The starting design is a 65-residue minibinder that lays two helices against a C40 family peptidase from Nocardia vinacea.

Target sequence: MFRAGIAYLSGVLGIKPPASPPVPAVVPERTHGAVAVDAARGKVGTGYSMGATGPDAFDCSGLVQWSYKQAGVKVPRTSYEQLSAGTPVARDELEPGDVVAFYGGDHSALYAGDDKVIHASTYGTGVIMSPMSSMPYAGARRY

Starting binder: MTEAELDRYIKELGDQQVAEVEAVRRSGASPGEVLFRAAEIDRRLKRKANHAKERHRREEAEAAQ

This is the structural model for those sequences.
Amino acid sequence: MFRAGIAYLSGVLGIKPPASPPVPAVVPERTHGAVAVDAARGKVGTGYSMGATGPDAFDCSGLVQWSYKQAGVKVPRTSYEQLSAGTPVARDELEPGDVVAFYGGDHSALYAGDDKVIHASTYGTGVIMSPMSSMPYAGARRY
Amino acid sequence: MTEAELDRYIKELGDQQVAEVEAVRRSGASPGEVLFRAAEIDRRLKRKANHAKERHRREEAEAAQ
Repeated sequence: MFRAGIAYLSGVLGIKPPASPPVPAVVPERTHGAVAVDAARGKVGTGYSMGATGPDAFDCSGLVQWSYKQAGVKVPRTSYEQLSAGTPVARDELEPGDVVAFYGGDHSALYAGDDKVIHASTYGTGVIMSPMSSMPYAGARRY
Repeated sequence: MTEAELDRYIKELGDQQVAEVEAVRRSGASPGEVLFRAAEIDRRLKRKANHAKERHRREEAEAAQ
């Protein structure tokens, strides 16, 4: 057991053994939200179809649900349910992957940073990135 | 309503959505007007789909009692 290495460096500002166990030099910091929004970003350009949950077509809440499935997280099927579950998030505290609702809950999207969302917009447009200011904000949830 | 009936209804709403948006295009609407009208059509038909899904979920819960 190489247990005394830090103590061997005496004279430094009192680094204490039995602190935490060793931490890997690099720890990936991928939240479920980061995984989800990266999955959704890979679907930009995919078509819209009502009722669809991927991978070849989506509706708005189907894209959100599919994206979180890639992170191993279950998310409700409808945009209304998506706005009612998870943990509430203030608009100024949004992080990539947070689920953002618009139009009083009729539409849901994934926050992509920089005041933009990824969403399955509608028939004919499909999965795109849009400014959050392009739609009336209705709340946000973190899963 | 059975799960199969719900699936058929959702497909019918999707077909209606396509038909309504394409009718807006055929009317000669500008691309911006098509986008605006398509978003309105989408929200209306999604509300119908969500209500049908909610009814089905309630019926399944009641049948399990």

Helix 1 gathers Gln17, Val18, Val21 and Glu22 around the target's loop residue Tyr123. Helix 2 covers more ground: Asp42 hydrogen-bonds to target Tyr48, Lys46 reaches target Cys60 and His107, and Arg47 and Arg57 form salt bridges with target Asp106 and Glu81, respectively. All structures and binding effects here are computed predictions, not experimental results.

## Candidate 1: R25L, L45W, K46N

Together these swaps are predicted to be very damaging. In the starting binder, Arg25 grazes target Tyr123, Leu45 rests against target Met50, and Lys46 hydrogen-bonds to target His107 and the Asp106 backbone. Asparagine may be too short and tryptophan too bulky, but the candidate cannot be placed reliably, so the cause stays open.

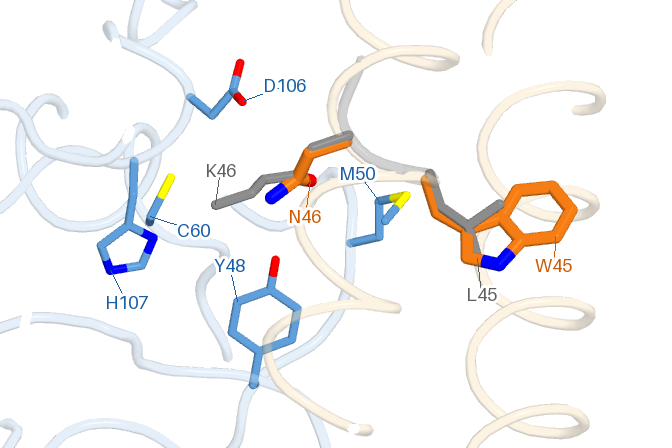
K46N and L45W overlaid on the earlier pose near target Met50, Cys60 and His107, with old side chains gray, new ones orange and target residues blue. Here and below, any dashes link polar atoms that lie close in one sampled model; a bond that most other predictions lack is treated as absent in the text.

## Candidate 2: G14W, Q17F

Predicted affinity is much lower. Binder Gly14 originally skims target Met50, while Gln17 lies against target Tyr123. Two aromatic rings might crowd this face of helix 1, though there is no dependable bound arrangement to inspect.

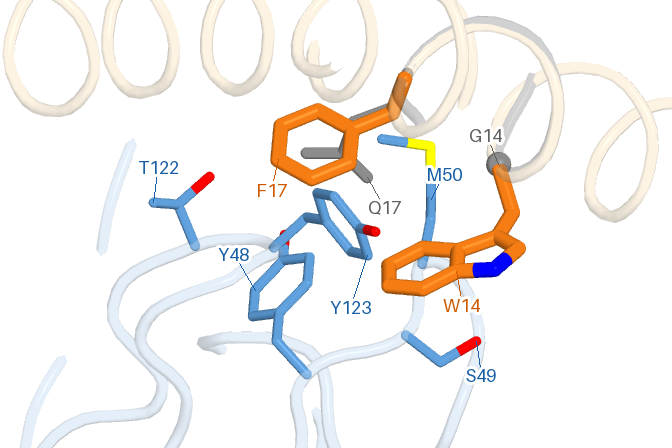
G14W and Q17F overlaid on the earlier pose beside target Tyr48, Met50 and Tyr123.

## Candidate 3: R43S

This single swap brings a large predicted loss. Binder Arg43 leans on target Tyr103, which serine hardly reaches. New polar contacts elsewhere do not compensate, suggesting that a long side chain against this ring matters.

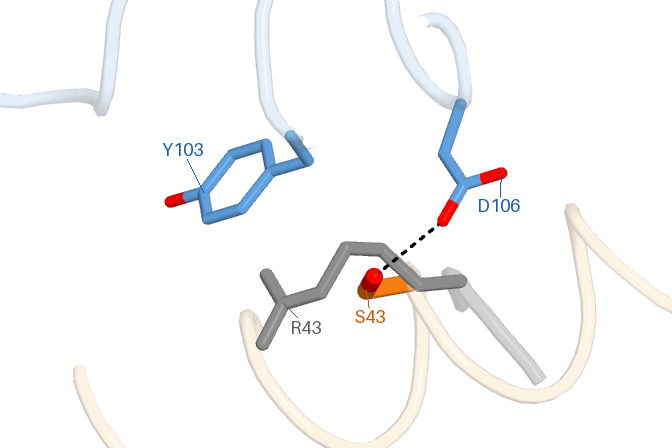
R43S with target Tyr103 and Asp106.

## Candidate 4: A38G, K46F, E54L

The modelled interface deteriorates sharply, and no reliable placement emerges. Phenylalanine cannot reproduce the hydrogen bonds of binder Lys46, and glycine may loosen helix 2 near target Thr122. Any benefit from removing binder Glu54, which sits near the similarly charged target Glu81, is hidden.

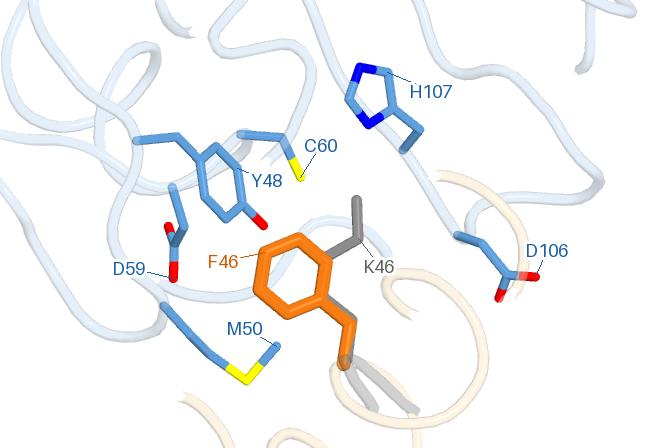
K46F overlaid on the earlier pose among target Asp59, Cys60, Asp106 and His107.

## Candidate 5: R47G, R57Q

The pair is predicted to be damaging. Both binder arginines give up their salt bridges: Gly47 has no lasting contact, and Gln57 only brushes target Glu81. Lost charge pairing could explain this, as could glycine's poor helix propensity.

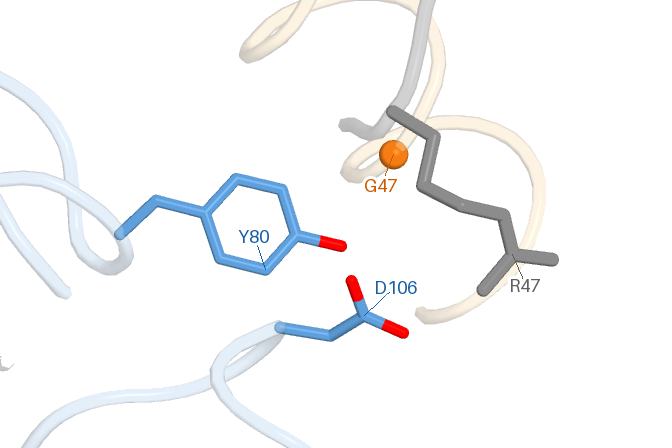
R47G with target Tyr80 and Asp106.

## Candidate 6: K46L

With this swap alone, predicted affinity is far lower. Binder Leu46 settles against target Met50 and Asp59, abandoning lysine's contacts with Cys60, Asp106 and His107. On helix 1, Glu22 also loses its hydrogen bond to target Tyr123. The site appears to prefer a long side chain with a charged tip.

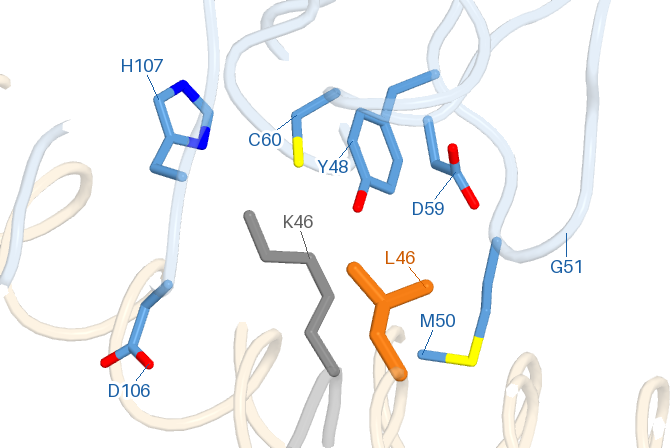
K46L among target Met50, Asp59, Cys60 and His107.

## Candidate 7: Q17L, E54M

The result is a large predicted gain. Binder Leu17 contacts target Tyr48 as well as Tyr123, a natural setting for an aliphatic group. On helix 2, Met54 lies against target Tyr80 and Glu81, where glutamate had put like charges together. Better packing and less repulsion may both contribute, and this becomes the working design.

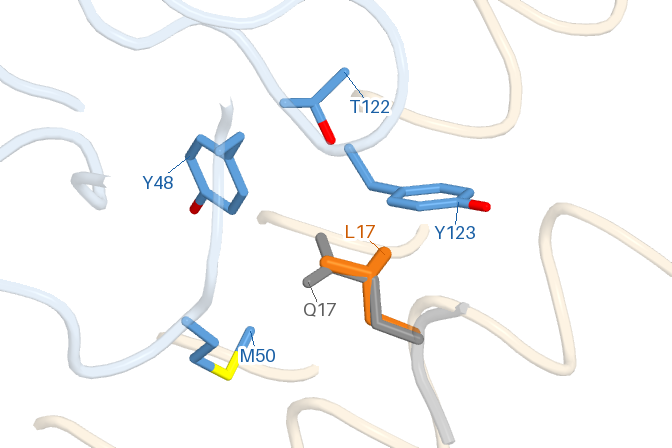
Q17L with target Tyr48, Met50 and Tyr123.

## Candidate 8: K53F

The modelled interface improves. In the working design, Lys53 pairs with target Asp59 but also sits near the positive target Arg77. Phenylalanine gives up that salt bridge and rests against target Arg77 and Thr78, so a neutral ring seems the better neighbour for arginine. The swap is carried forward.

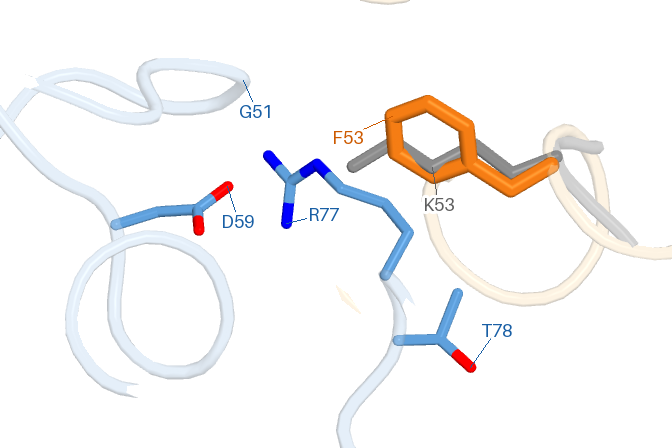
K53F with target Asp59, Arg77 and Thr78.

## Candidate 9: K46V

Predicted affinity is lower. Binder Val46 makes only glancing contacts, losing lysine's packing against target Cys60 and His107 along with its hydrogen bonds. As with leucine, the likely problem is too little reach and no polar tip.

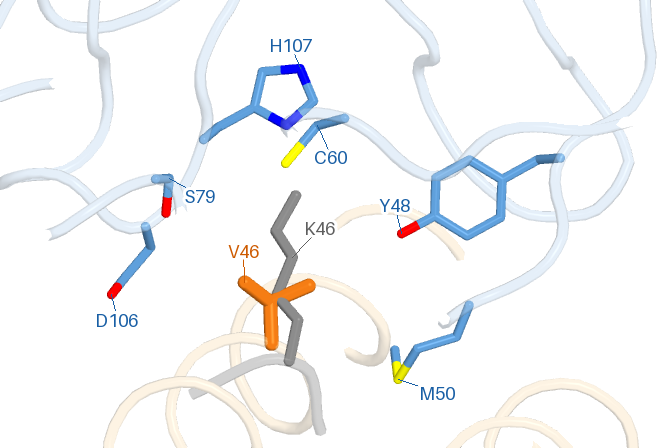
K46V among target Cys60, Ser79, Asp106 and His107.

## Candidate 10: L17Q, R25H, N50L

These swaps produce a predicted loss. Binder Gln17 gives up target Tyr48, and His25 makes no persistent contact. Binder Leu50 still touches target Thr78 and Tyr80 but cannot keep asparagine's hydrogen bond to Ser79. Either the lost packing or the lost bond could be responsible.

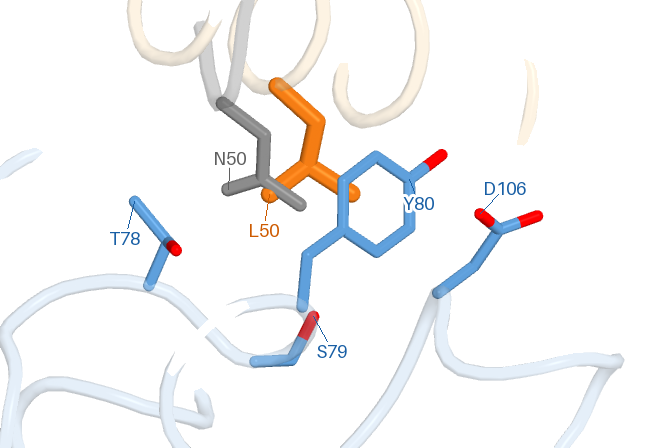
N50L with target Thr78, Ser79 and Tyr80.

## Candidate 11: A39L, D42V

This combination is predicted to be severely damaging. In the working design, Ala39 sits at the edge of target Thr122 and Asp42 hydrogen-bonds to target Tyr48. Valine cannot make that bond, but without a trustworthy placement this explanation is tentative.

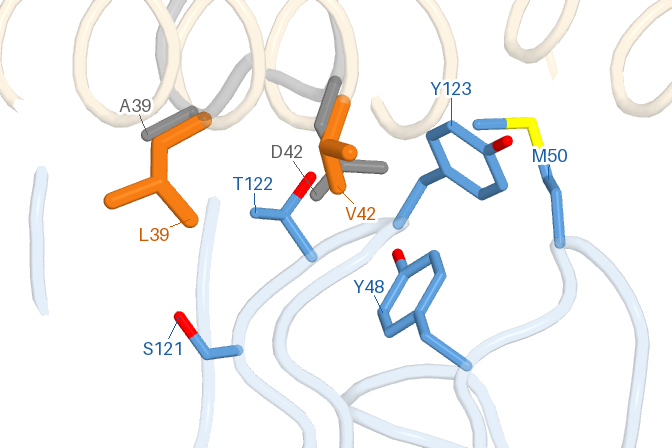
D42V and A39L overlaid on the earlier pose near target Tyr48 and Thr122.

## Candidate 12: V18I, L45I

The pair is predicted to be tolerated, with no clear change. Binder Ile18 keeps the contact with target Tyr123, and Ile45 the one with target Met50. Similar aliphatic shapes apparently serve equally well, and the working design stays as it is.

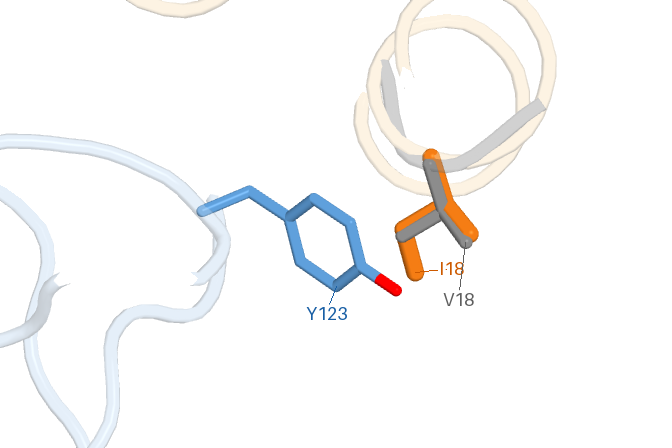
V18I beside target Tyr123.

## Candidate 13: A38Y, D42N

The modelled interface deteriorates. Binder Asn42 preserves the hydrogen bond to target Tyr48, but Tyr38 touches target Thr122 without alanine's backbone hydrogen bond. Binder Leu45 also leaves target Met50, and Lys46 loses its bonds to target Asp106 and His107. The bulky ring may be nudging helix 2 out of position.

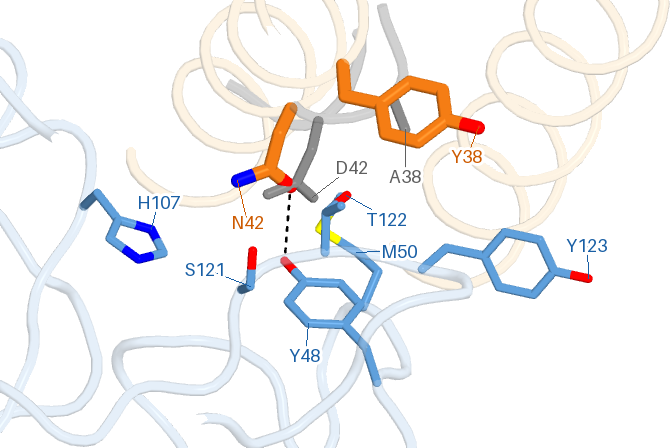
D42N and A38Y with target Tyr48, His107 and Thr122.

## Candidate 14: A39I, R47Q, M54L

Predicted affinity is essentially unchanged. Binder Ile39 reaches target Tyr103, and Leu54 takes over methionine's contacts with target Tyr80 and Glu81. Binder Gln47 hydrogen-bonds to target Asp106 while binder Arg43 picks up the salt bridge, perhaps balancing the exchange. None of these swaps is kept.

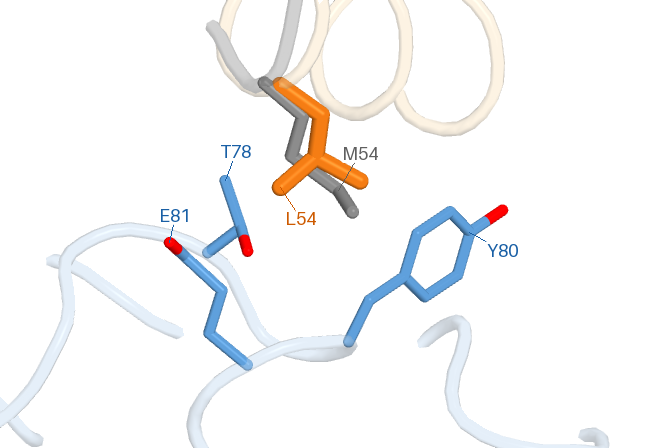
M54L with target Thr78, Tyr80 and Glu81.

## Candidate 15: L35F, F53Y, R57E

The set is predicted to be advantageous. Binder Phe35 lies against target Thr122 and Thr125, where leucine only grazed the latter. Binder Tyr53 retains the ring contacts and adds a hydrogen bond to target Arg77. These additions plausibly outweigh binder Glu57, which replaces a salt bridge to target Glu81 with a like-charge pairing. All three enter the working design.

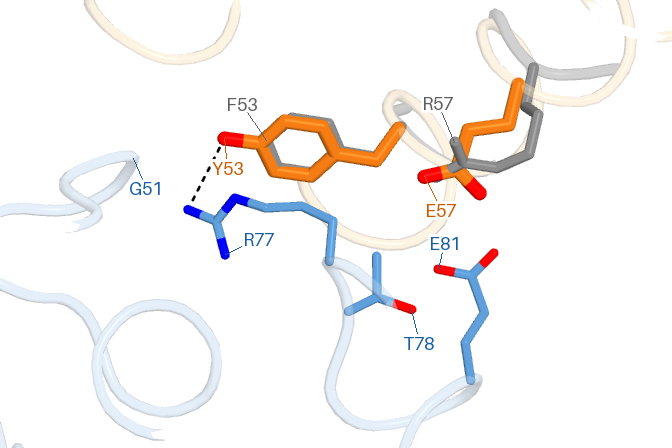
F53Y and R57E with target Arg77, Thr78 and Glu81.

## Candidate 16: D42N, N50D

The modelled interface holds about level. Binder Asn42 still hydrogen-bonds to target Tyr48, and Asp50 to target Ser79, suggesting that bonding matters more than which position carries the charge. Binder Lys46 shifts its hydrogen bond from target His107 to Ser61. The working design is unchanged.

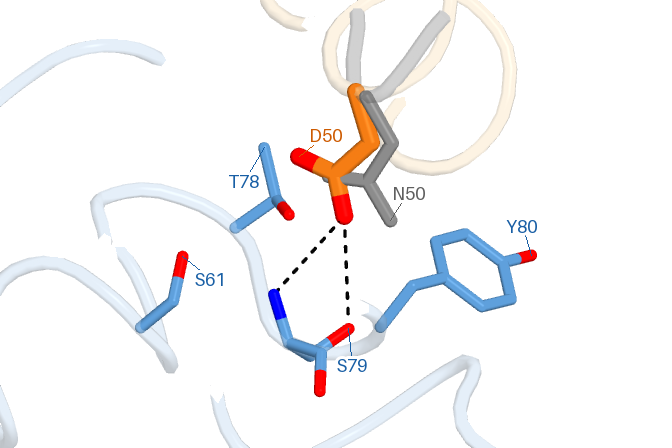
N50D with target Ser61, Thr78, Ser79 and Tyr80.

## Candidate 17: E40R

This charge reversal is predicted to be tolerated, with neither gain nor loss. Neither side chain at binder position 40 holds a contact with the target, which probably explains the indifference. The swap is not adopted.

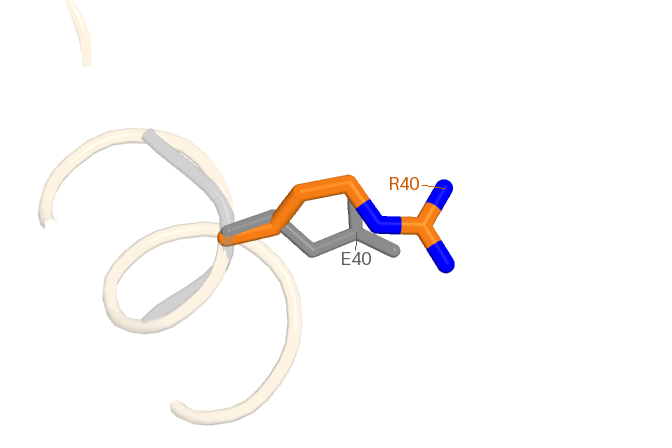
E40R, with no target residue close enough to draw.

## Candidate 18: A38W, E57F

A large predicted loss follows. Binder Trp38 loses alanine's backbone hydrogen bond and close fit to target Thr122, and binder Phe35 comes away from target Thr122 and Thr125. Binder Phe57 finds target Arg77 without rescuing the candidate. As with tyrosine, bulk at position 38 is the likely cause, though it is never tested alone.

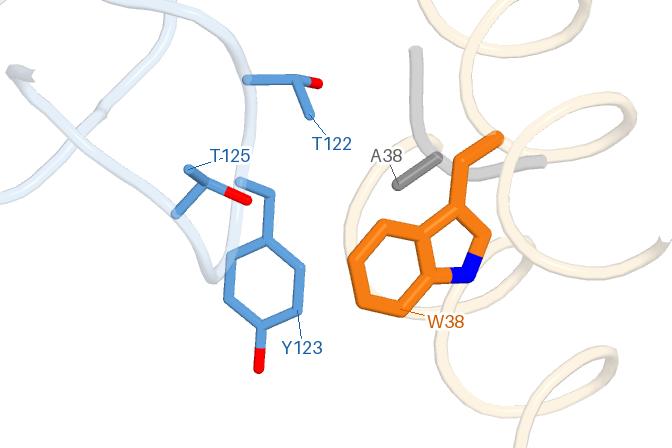
A38W with target Thr122, Tyr123 and Thr125.

## What this target wants

The best design is candidate 15, carrying Q17L, L35F, K53Y, E54M and R57E. Its interface is confidently modelled, and its predicted affinity is much higher than the starting design's.

Final binder: MTEAELDRYIKELGDQLVAEVEAVRRSGASPGEVFFRAAEIDRRLKRKANHAYMRHEREEAEAAQ

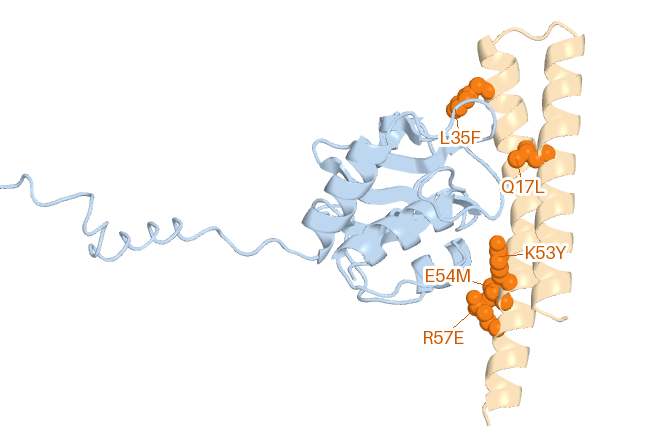
The final complex, with the target pale blue, the binder pale orange and side chains that differ from the start as orange spheres.

The predictions most clearly favor three binder features tested by single swaps: Lys46 reaching toward target Cys60 and His107, Arg43 against target Tyr103, and an aromatic ring at 53 beside target Arg77. Evidence from combined swaps favors nonpolar side chains at 17, by target Tyr48 and Tyr123, and at 54, by target Tyr80, plus phenylalanine at 35 against target Thr122 and Thr125. It also points to aspartate or asparagine at 42 and 50 for bonding to target Tyr48 and Ser79, a hydrogen-bond donor at 47 for target Asp106, and modest aliphatic groups at 18 and 45.

The predictions argue against shortening binder Arg43 to serine, making position 46 hydrophobic and, less certainly, putting large rings at 38. Binder Glu57 arrives alongside other swaps, so its presence is no evidence that an acid is favored next to target Glu81.